The papillomavirus E6 protein poses a mixed chemical problem: its surface interleaves aromatic and aliphatic patches with lysines and arginines, so a binder has to cover nonpolar groups while accommodating the charges beside them.

The target was E6 from Omegapapillomavirus 1: MAENPRSVRDLCLELDIEVGHLNLNCVYCKKWLSASDKGAFDRKCLKLIWKKGFPYGVCALCLYYNLQVSLWRHFRRSAYGLTLEKETGIPLGDLLIRCMQCGKILLAEEKVVMVEEGTRFHNVCGVWRGQCLMCSAGVYF

The starting design was a 63-residue minibinder: MTEEEMIAELARRRRGGSVELTERYLEGFDAVLNNPDAEYPDEEDEDDREYQRQFRRFYRRRQ

Computed backbone of the complex, before any changes:
């Protein structure tokens, strides 16, 4: 038995269509994801939500609002990268950390920049978040 | 923007949306990020039914 696809790409492969022909609802606002939303969804390694056998994604705007509300509600503490390494026992370059603003998975280089600049990571609901280079520069896509 | 304003904006983006329903969807947010098997609200509204009808009409999943 094949499991439900988790990415927009895999969904399109299962449906035998091009991504431009996929009308995929945002689970929050119920509007169709734009072409840029569909691309960003997969680039950020987000997971499709399956409700009653139907797939839903998240548009970039709803993703942003959800990340901010989660940060406000579930912030636990902040810490510098060396502290994260000590507490988790995992090298910072191997630790999966998402951007608190856009949700992308931080590159090892982005985590190094946070250490070098003294920028603190935030623990949200037990999971560490950081800030990607684009968001730190005020660039949002 | 405050937390309350962000929640209100999410609710406005949905037809018939409410703060209470939006808050339930926020609780399922982890499923989008990391764990697709995490529990997610299963509430269904007219937008969901219309989407699901159109989806079934236009797409055919492989058996």
């Amino acid at each position: 038995m094949a499991e439900n696809p988790r990415s927009v790409r895999d969904l399109c492969l299962e449906l035998d269509i091009e991504v431009g022909h996929l009308n995929l609802n945002c689970v929050y606002c119920k509007k169709w994801l734009s072409a840029s939303d569909k691309g960003a969804f997969d680039r950020k390694c987000l997971k499709l939500i399956w409700k009653k056998g139907f797939p839903y994604g998240v548009c970039a705007l709803c993703l942003y609002y959800n990340l901010q509300v989660s940060l406000w509600r579930h912030f636990r503490r902040s810490a510098y990268g060396l502290t994260l390494e000590k507490e988790t026992g995992i090298p910072l370059g191997d630790l999966l950390i998402r951007c608190m603003q856009c949700g992308k998975i931080l590159l090892a280089e982005e985590k190094v920049v946070m250490v070098e600049e003294g920028t603190r990571f935030h623990n949200v609901c037990g999971v560490w978040r950081g800030q990607c280079l684009m968001c730190s520069a005020g660039v949002y896509f | 923007m405050t937390e309350e304003e962000m929640i209100a904006e999410l609710a406005r983006r949905r037809r018939g949306g409410s703060v209470e329903l939006t808050e339930r969807y926020l609780e399922g947010f982890d499923a989008v990020l990391n764990n697709p098997d995490a529990e997610y609200p299963d509430e269904e509204d007219e937008d969901d039914r219309e989407y699901q009808r159109q989806f079934r009409r236009f797409y055919r999943r492989r058996q």

All structures and binding outcomes described here were computed predictions, not measurements. In the starting model, binder helix 1 lay against the target helix bearing Tyr65, Val69 and Arg73. Helix 2 met the same helix and target Tyr28, while helix 3 and the tail covered target Phe54, Tyr56 and Leu15. Each round compared a doubly substituted variant with the parent sequence, the best design up to that point, and substitutions were carried forward only where stated.

In round 1, the prediction was that, should the binder carry Ile7Glu + Glu43Asp, its affinity would hold roughly steady. Glu7 in helix 1 kept the packing on target Val69 and added a salt bridge to Arg73. Loop residue 43 traded a backbone hydrogen bond to target Lys51 for a salt bridge. The new ion pairs may have done little more than repay the cost of shedding water.

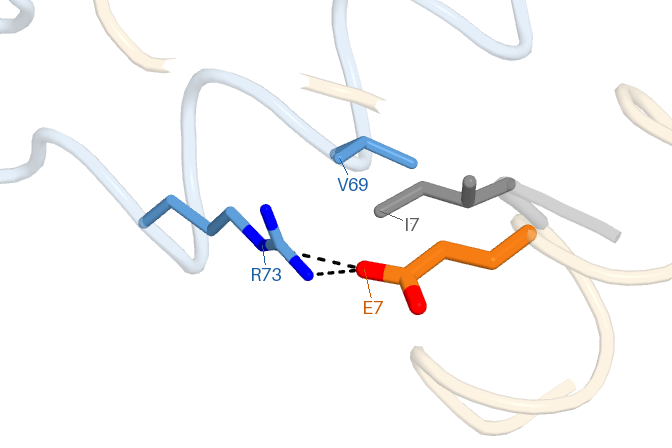
Ile7Glu beside target Val69 and Arg73, with the old side chain gray, the new one orange and target residues blue. Each close-up shows one of several predicted models, with close polar atoms joined by dashes; the description keeps to bonds found in a majority of the models.

If Arg14Lys + Phe55Arg was made, as in round 2, the binder was expected to bind worse. Lys14, in the first loop, stayed against target Lys30 and reached Tyr28. In helix 3, Arg55 kept target Phe54 and met Asn23, but gave up Leu15 and Pro55, a nonpolar patch that probably suited a phenyl ring better than a charge.

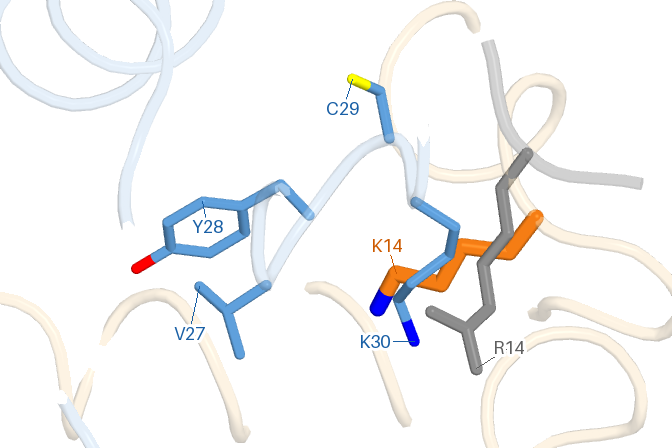
Arg14Lys with target Val27, Tyr28, Cys29 and Lys30.

Round 3 introduced Asp37Phe + Gln54Tyr: predicted binding stayed about level with the parent sequence. Loop residue 37 lost its salt bridge to target Arg6 and found no lasting partner. Position 54 in helix 3, which had only grazed target Trp32, now packed against it and hydrogen-bonded to Asn23. Gain and loss may have cancelled.

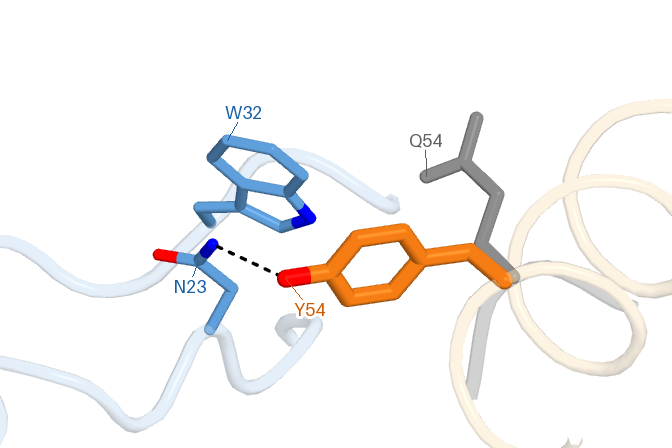
Gln54Tyr with target Asn23 and Trp32.

For modelled binding, Arg13Lys + Leu33Phe in round 4 was essentially neutral. Lys13 in helix 1 retained target Cys29 but exchanged Leu61 and Cys62 for Tyr65. In helix 2, Phe33 extended beyond target Arg98 to Leu46, Leu63 and Leu67, yet this wider hydrophobic contact brought the pair no net advantage.

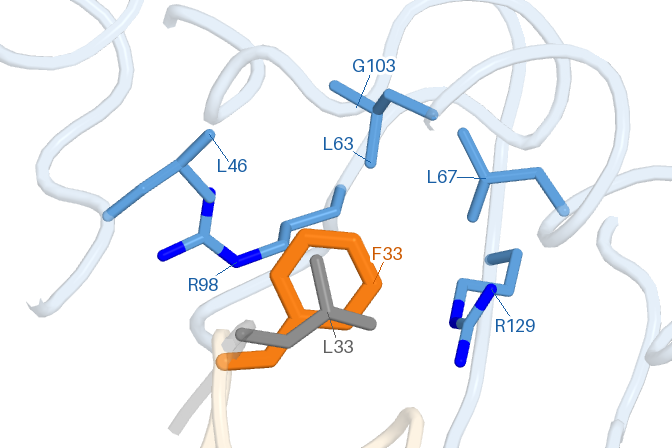
Leu33Phe with target Leu46, Leu63, Leu67 and Arg98.

The Leu10Met + Gln52His form of round 5 was predicted to grip the target far more tightly, and it became the parent sequence. Met10 in helix 1 kept target Tyr65 and lost Cys62. His52 in helix 3 packed against target Phe54 and hydrogen-bonded to Tyr56, as glutamine had. Elsewhere, binder Arg13 gained a backbone hydrogen bond to target Lys31. These modest changes did not explain so large a gain, and neither substitution could be credited alone.

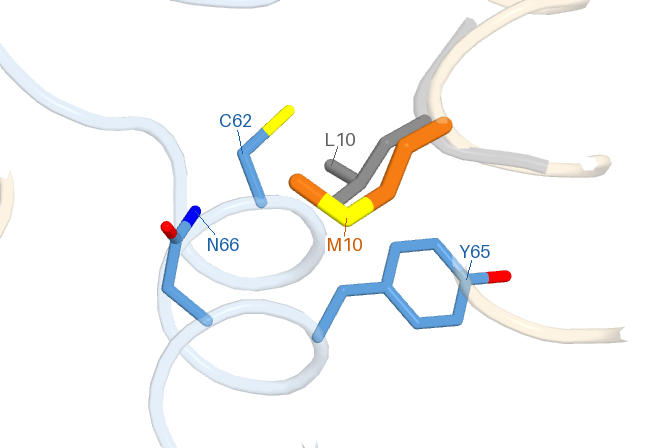
Leu10Met with target Cys62, Tyr65 and Asn66.

Should the binder carry Tyr25Asp + His52Tyr, round 6 predicted, its affinity would fall sharply. Tyr25 in helix 2 had rested on target Tyr28 and hydrogen-bonded to Lys51, whereas the short aspartate scarcely reached Tyr28. Tyr52 lay against target Phe54 and Tyr56 without histidine's hydrogen bond. Lost aromatic packing and lost polar pairing could both have contributed.

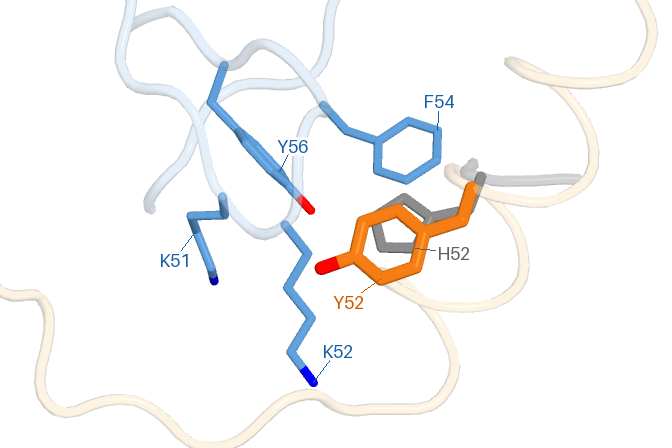
His52Tyr with target Lys51, Lys52, Phe54 and Tyr56.

When Asp48Asn + His52Tyr was made in round 7, the binder was computed to bind worse. Asp48 in helix 3 had formed a salt bridge with target Lys30 and a hydrogen bond with Tyr56, but the neutral amide held no consistent contact. Tyr52 kept only target Phe54. Target Tyr56 thus lost two hydrogen-bond partners, a plausible source of the decline.

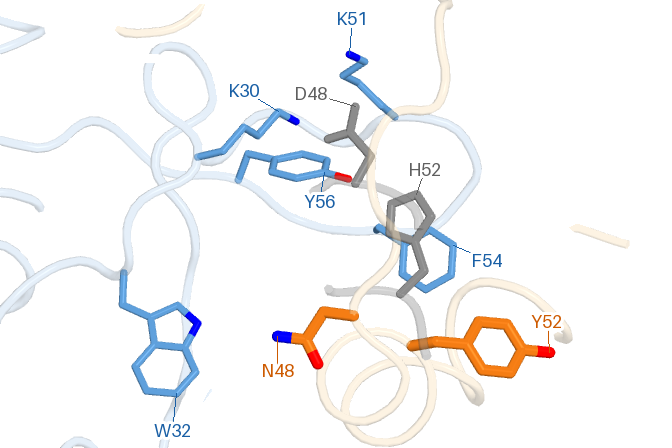
Asp48Asn + His52Tyr with target Lys30, Phe54 and Tyr56.

Round 8 introduced Leu33Tyr + Asp47Leu: predicted binding deteriorated against the parent sequence. Tyr33 spread from target Arg98 onto Leu46, Leu63, Leu67, Gly103 and Arg129, while Leu47 in helix 3 still touched target Lys30. Partly burying a hydroxyl, or removing an acid beside that lysine, may have outweighed the added packing.

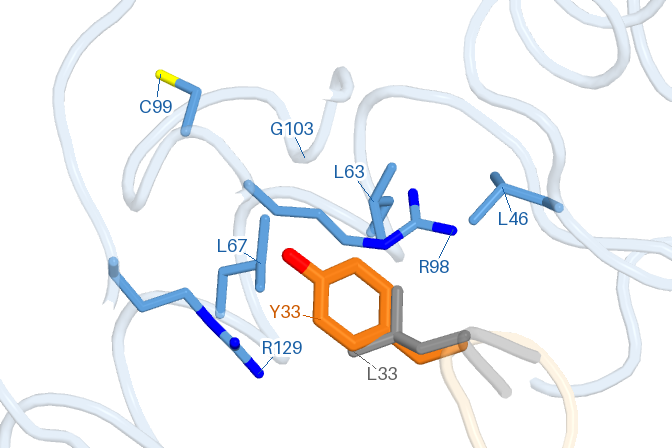
Leu33Tyr with target Leu46, Leu63, Leu67, Arg98 and Arg129.

For predicted binding, Glu9Ile + Arg14Leu in round 9 was strongly detrimental. Ile9 in helix 1 stayed on target Tyr65, and Leu14 moved from target Lys30 to Tyr28, removing a close approach of like charges. Binder Arg13 lost its backbone hydrogen bond to target Lys31, but the contacts gave no clear reason for a drop this large.

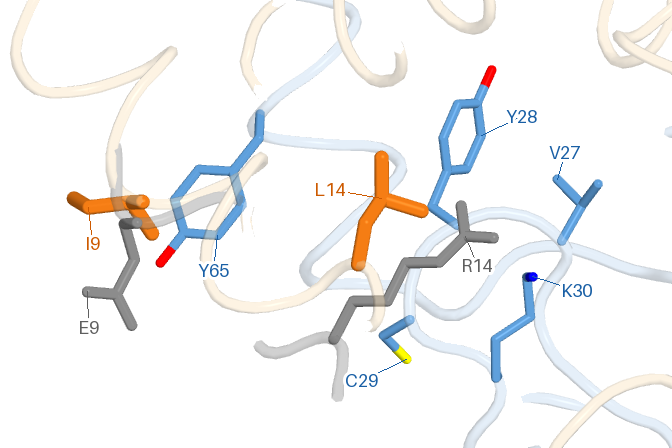
Glu9Ile + Arg14Leu with target Tyr28, Lys30 and Tyr65.

The Leu26Asn + His52Phe form of round 10 held the target less tightly in the model. Asn26 in helix 2 preserved leucine's contact with target Val69 and added hydrogen bonds to Asn66. Phe52 packed among target Lys52, Phe54 and Tyr56 but, like tyrosine before it, made no hydrogen bond to Tyr56. That loss, or the cost of desolvating an amide at position 26, may have been responsible.

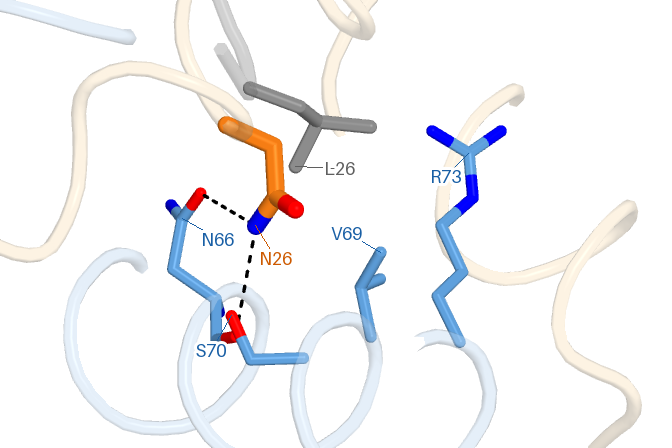
Leu26Asn with target Asn66, Val69, Ser70 and Arg73.

In round 11, affinity was expected to fall should the binder carry Glu9His + Leu26Thr. His9 no longer rested on target Tyr65, and the shorter Thr26 left target Val69, only brushing Tyr28, Asn66 and Arg73. Thinner coverage of the target helix was the likely cause.

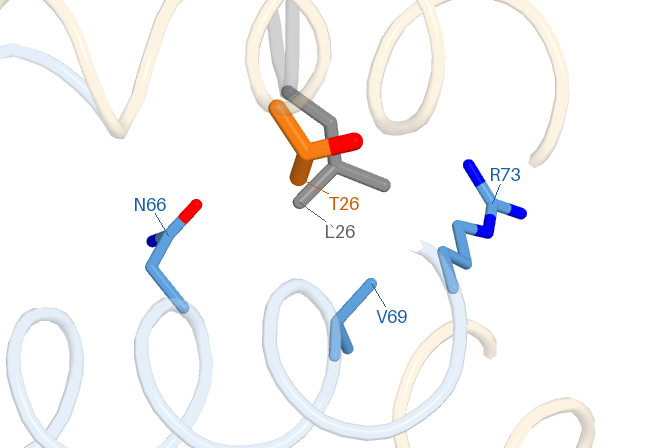
Leu26Thr with target Asn66, Val69 and Arg73.

If Glu3Arg + Leu26Gln was made, as in round 12, the binder was predicted to bind far worse. Arg3 in helix 1 touched target Val69 and Trp72 but forfeited the salt bridge to Arg73. Binder Glu23 also lost its bridge to that arginine, although Glu27 gained one. Gln26 kept target Val69 and hydrogen-bonded to Arg73 and the Asn66 backbone. Reversing a charge beside the target arginine plausibly contributed to the loss.

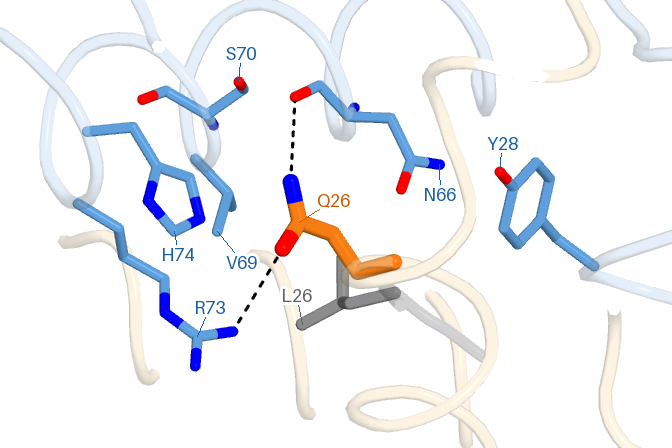
Leu26Gln with target Asn66, Val69 and Arg73.

Round 13 introduced Glu23Trp + Gly28Val: computed binding declined relative to the parent sequence. In helix 2, Trp23 replaced the salt bridge to target Arg73 with packing against Val69 and Arg73, while Val28 lost glycine's faint contact with target Tyr28. Binder Val32 also lost its backbone hydrogen bond to target Lys47, suggesting that the added bulk altered how the helix sat.

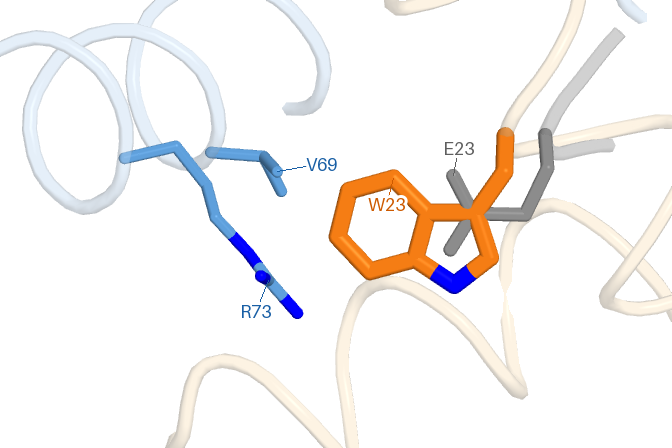
Glu23Trp with target Val69 and Arg73.

For modelled binding, Leu33Asp + Pro41Glu in round 14 was detrimental. The binder shifted on the target, and Asp33 exchanged packing on target Arg98 for a backbone hydrogen bond to Arg6. Loop residue 41 lost its backbone hydrogen bond to target Lys51. A carboxylate near the target's leucines, or a loop loosened by losing proline, could have caused the shift.

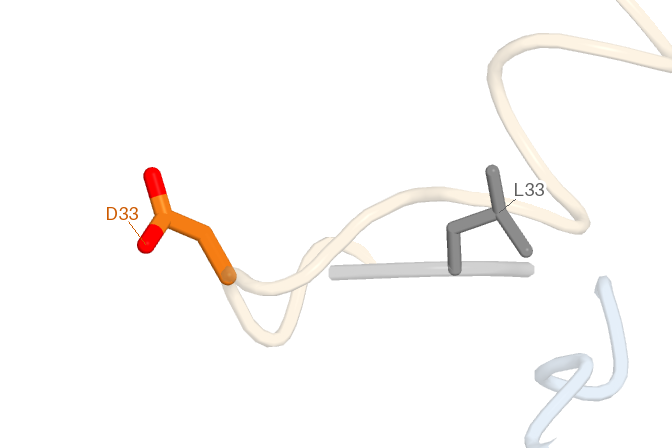
Leu33Asp, with the old binder laid onto the new pose and no target residue near enough to draw.

The Met6Ile + Glu9Asp form of round 15 was predicted to grip more tightly, and both substitutions entered the parent sequence. In helix 1, Ile6 retained target Tyr65, Gln68 and Trp72, though not Val69 in this model. Asp9 kept the packing on target Tyr65 and added a hydrogen bond to it. The shorter acid may have placed its carboxylate better, but its effect was not separated from that of the isoleucine.

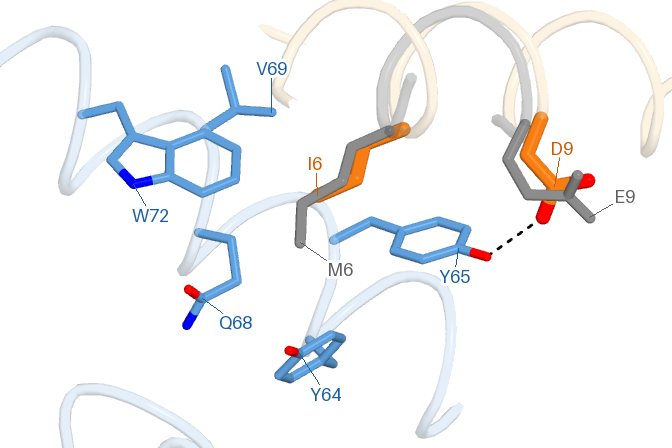
Met6Ile + Glu9Asp with target Tyr65, Gln68, Val69 and Trp72.

Should the binder carry Ile6Arg + Leu26Val, round 16 predicted, its affinity would drop steeply. Arg6 held none of isoleucine's contacts, and Val26 kept target Val69 but not Asn66. The binder moved, breaking the links from its Glu3 to target Arg73 and from its Asp9 to target Tyr65. A charge on this largely nonpolar face may have displaced helix 1.

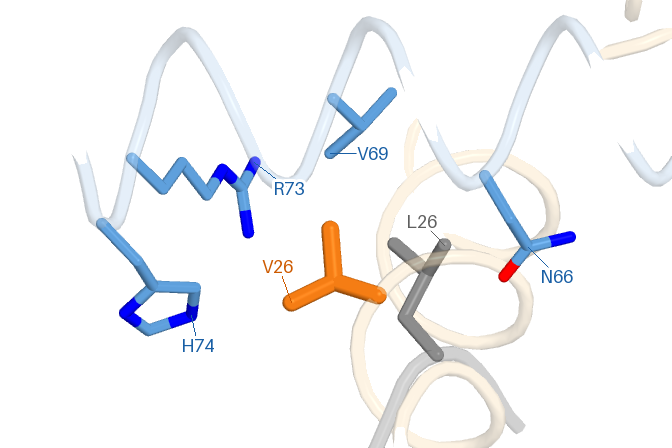
Leu26Val with target Asn66, Val69, Arg73 and His74.

When Tyr40Met + Glu43Asp was made in round 17, the binder was computed to bind better, and the variant became the parent sequence. Loop residue Met40 kept target Val27 and Ile49 while giving up Tyr28 and Lys51, and residue 43 only skimmed target Lys51 before and after. These local contacts did not explain the gain. Binder Asp30 newly engaged target Ser70 and Cys125, so helix 2 may have settled more favorably.

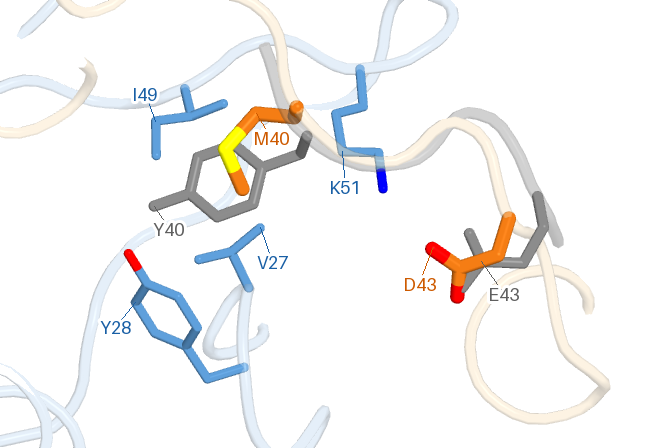
Tyr40Met + Glu43Asp with target Val27, Tyr28, Ile49 and Lys51.

Round 18 introduced Leu33Glu + Tyr59Phe: predicted binding deteriorated severely. The variant could not be placed reliably on the target, so its contacts were unknown. Previously, Leu33 had rested on target Arg98, and Tyr59 in the tail had lain against target Leu15, Ile17 and Leu22 while hydrogen-bonding to the backbone of His21 and Asn23. Removing that hydroxyl, again placing an acid at position 33, or both could have been costly.

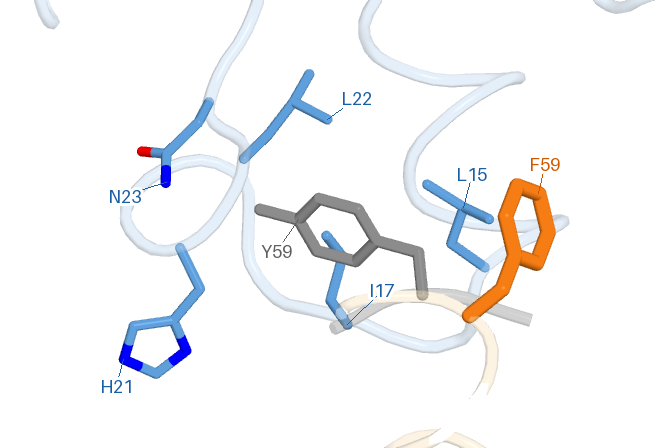
Tyr59Phe with target Leu15, Ile17, His21, Leu22 and Asn23.

For predicted binding, Glu3Ile + Phe29His in round 19 was unfavorable. Ile3 touched target Val69 and Trp72 but could not form the salt bridge to Arg73. Phe29 in helix 2 had packed against target Leu63, Asn66, Leu67 and Ser70, whereas the more polar histidine made only glancing contacts and missed both leucines. Either loss could have accounted for the result.

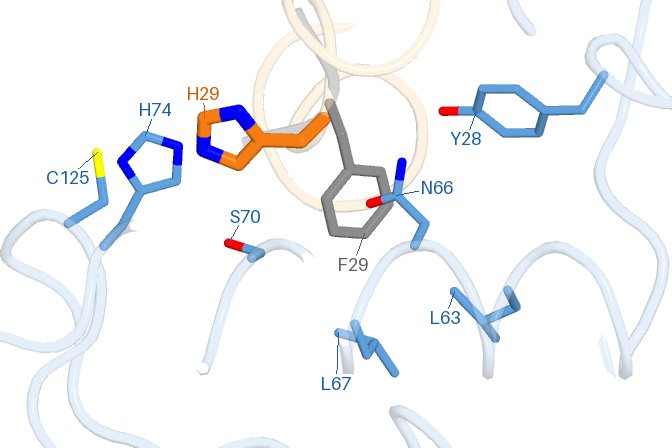
Phe29His with target Leu63, Asn66, Leu67 and Ser70.

The best design overall came from round 17 and carried Met6Ile + Glu9Asp + Leu10Met + Tyr40Met + Glu43Asp + Gln52His. It was predicted to bind far better than the starting design, with a confidently modelled interface.

Its sequence was: MTEEEIIADMARRRRGGSVELTERYLEGFDAVLNNPDAEMPDDEDEDDREYHRQFRRFYRRRQ

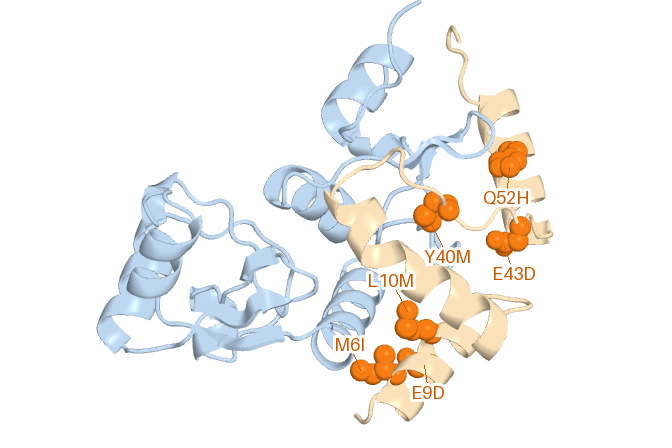
The whole final complex, with the target pale blue, the binder pale orange and side chains that differ from the start as orange spheres.

The predictions favored compact nonpolar packing bordered by well-placed acids and hydrogen bonds, although paired substitutions left each positional preference an inference. On helix 1, they favored binder Ile6, Asp9 and Met10 around target Tyr65, with an acid at position 3 joining binder Glu23 at target Arg73. On helix 2, they favored an aromatic Tyr25 against target Tyr28, Leu26 against target Val69, Phe29 against target Leu63 and Leu67, and a nonpolar residue at position 33. In the following loop, the preferred combination was Pro41 and Asp43 with Met40, which covered target Val27 and Ile49. On helix 3 and the tail, the predictions favored Asp48 beside target Lys30, His52 hydrogen-bonded to target Tyr56, and Phe55 and Tyr59 over target Leu15, with the tyrosine hydroxyl reaching the target backbone.

Predicted binding fell in variants with arginine at binder positions 3, 6 or 55, acids at 25 or 33, polar or shorter replacements for Leu26, phenylalanine or tyrosine at 52, or either replacement for Arg14. Extra contacts from larger rings or new salt bridges were not in themselves a sign of better predicted binding.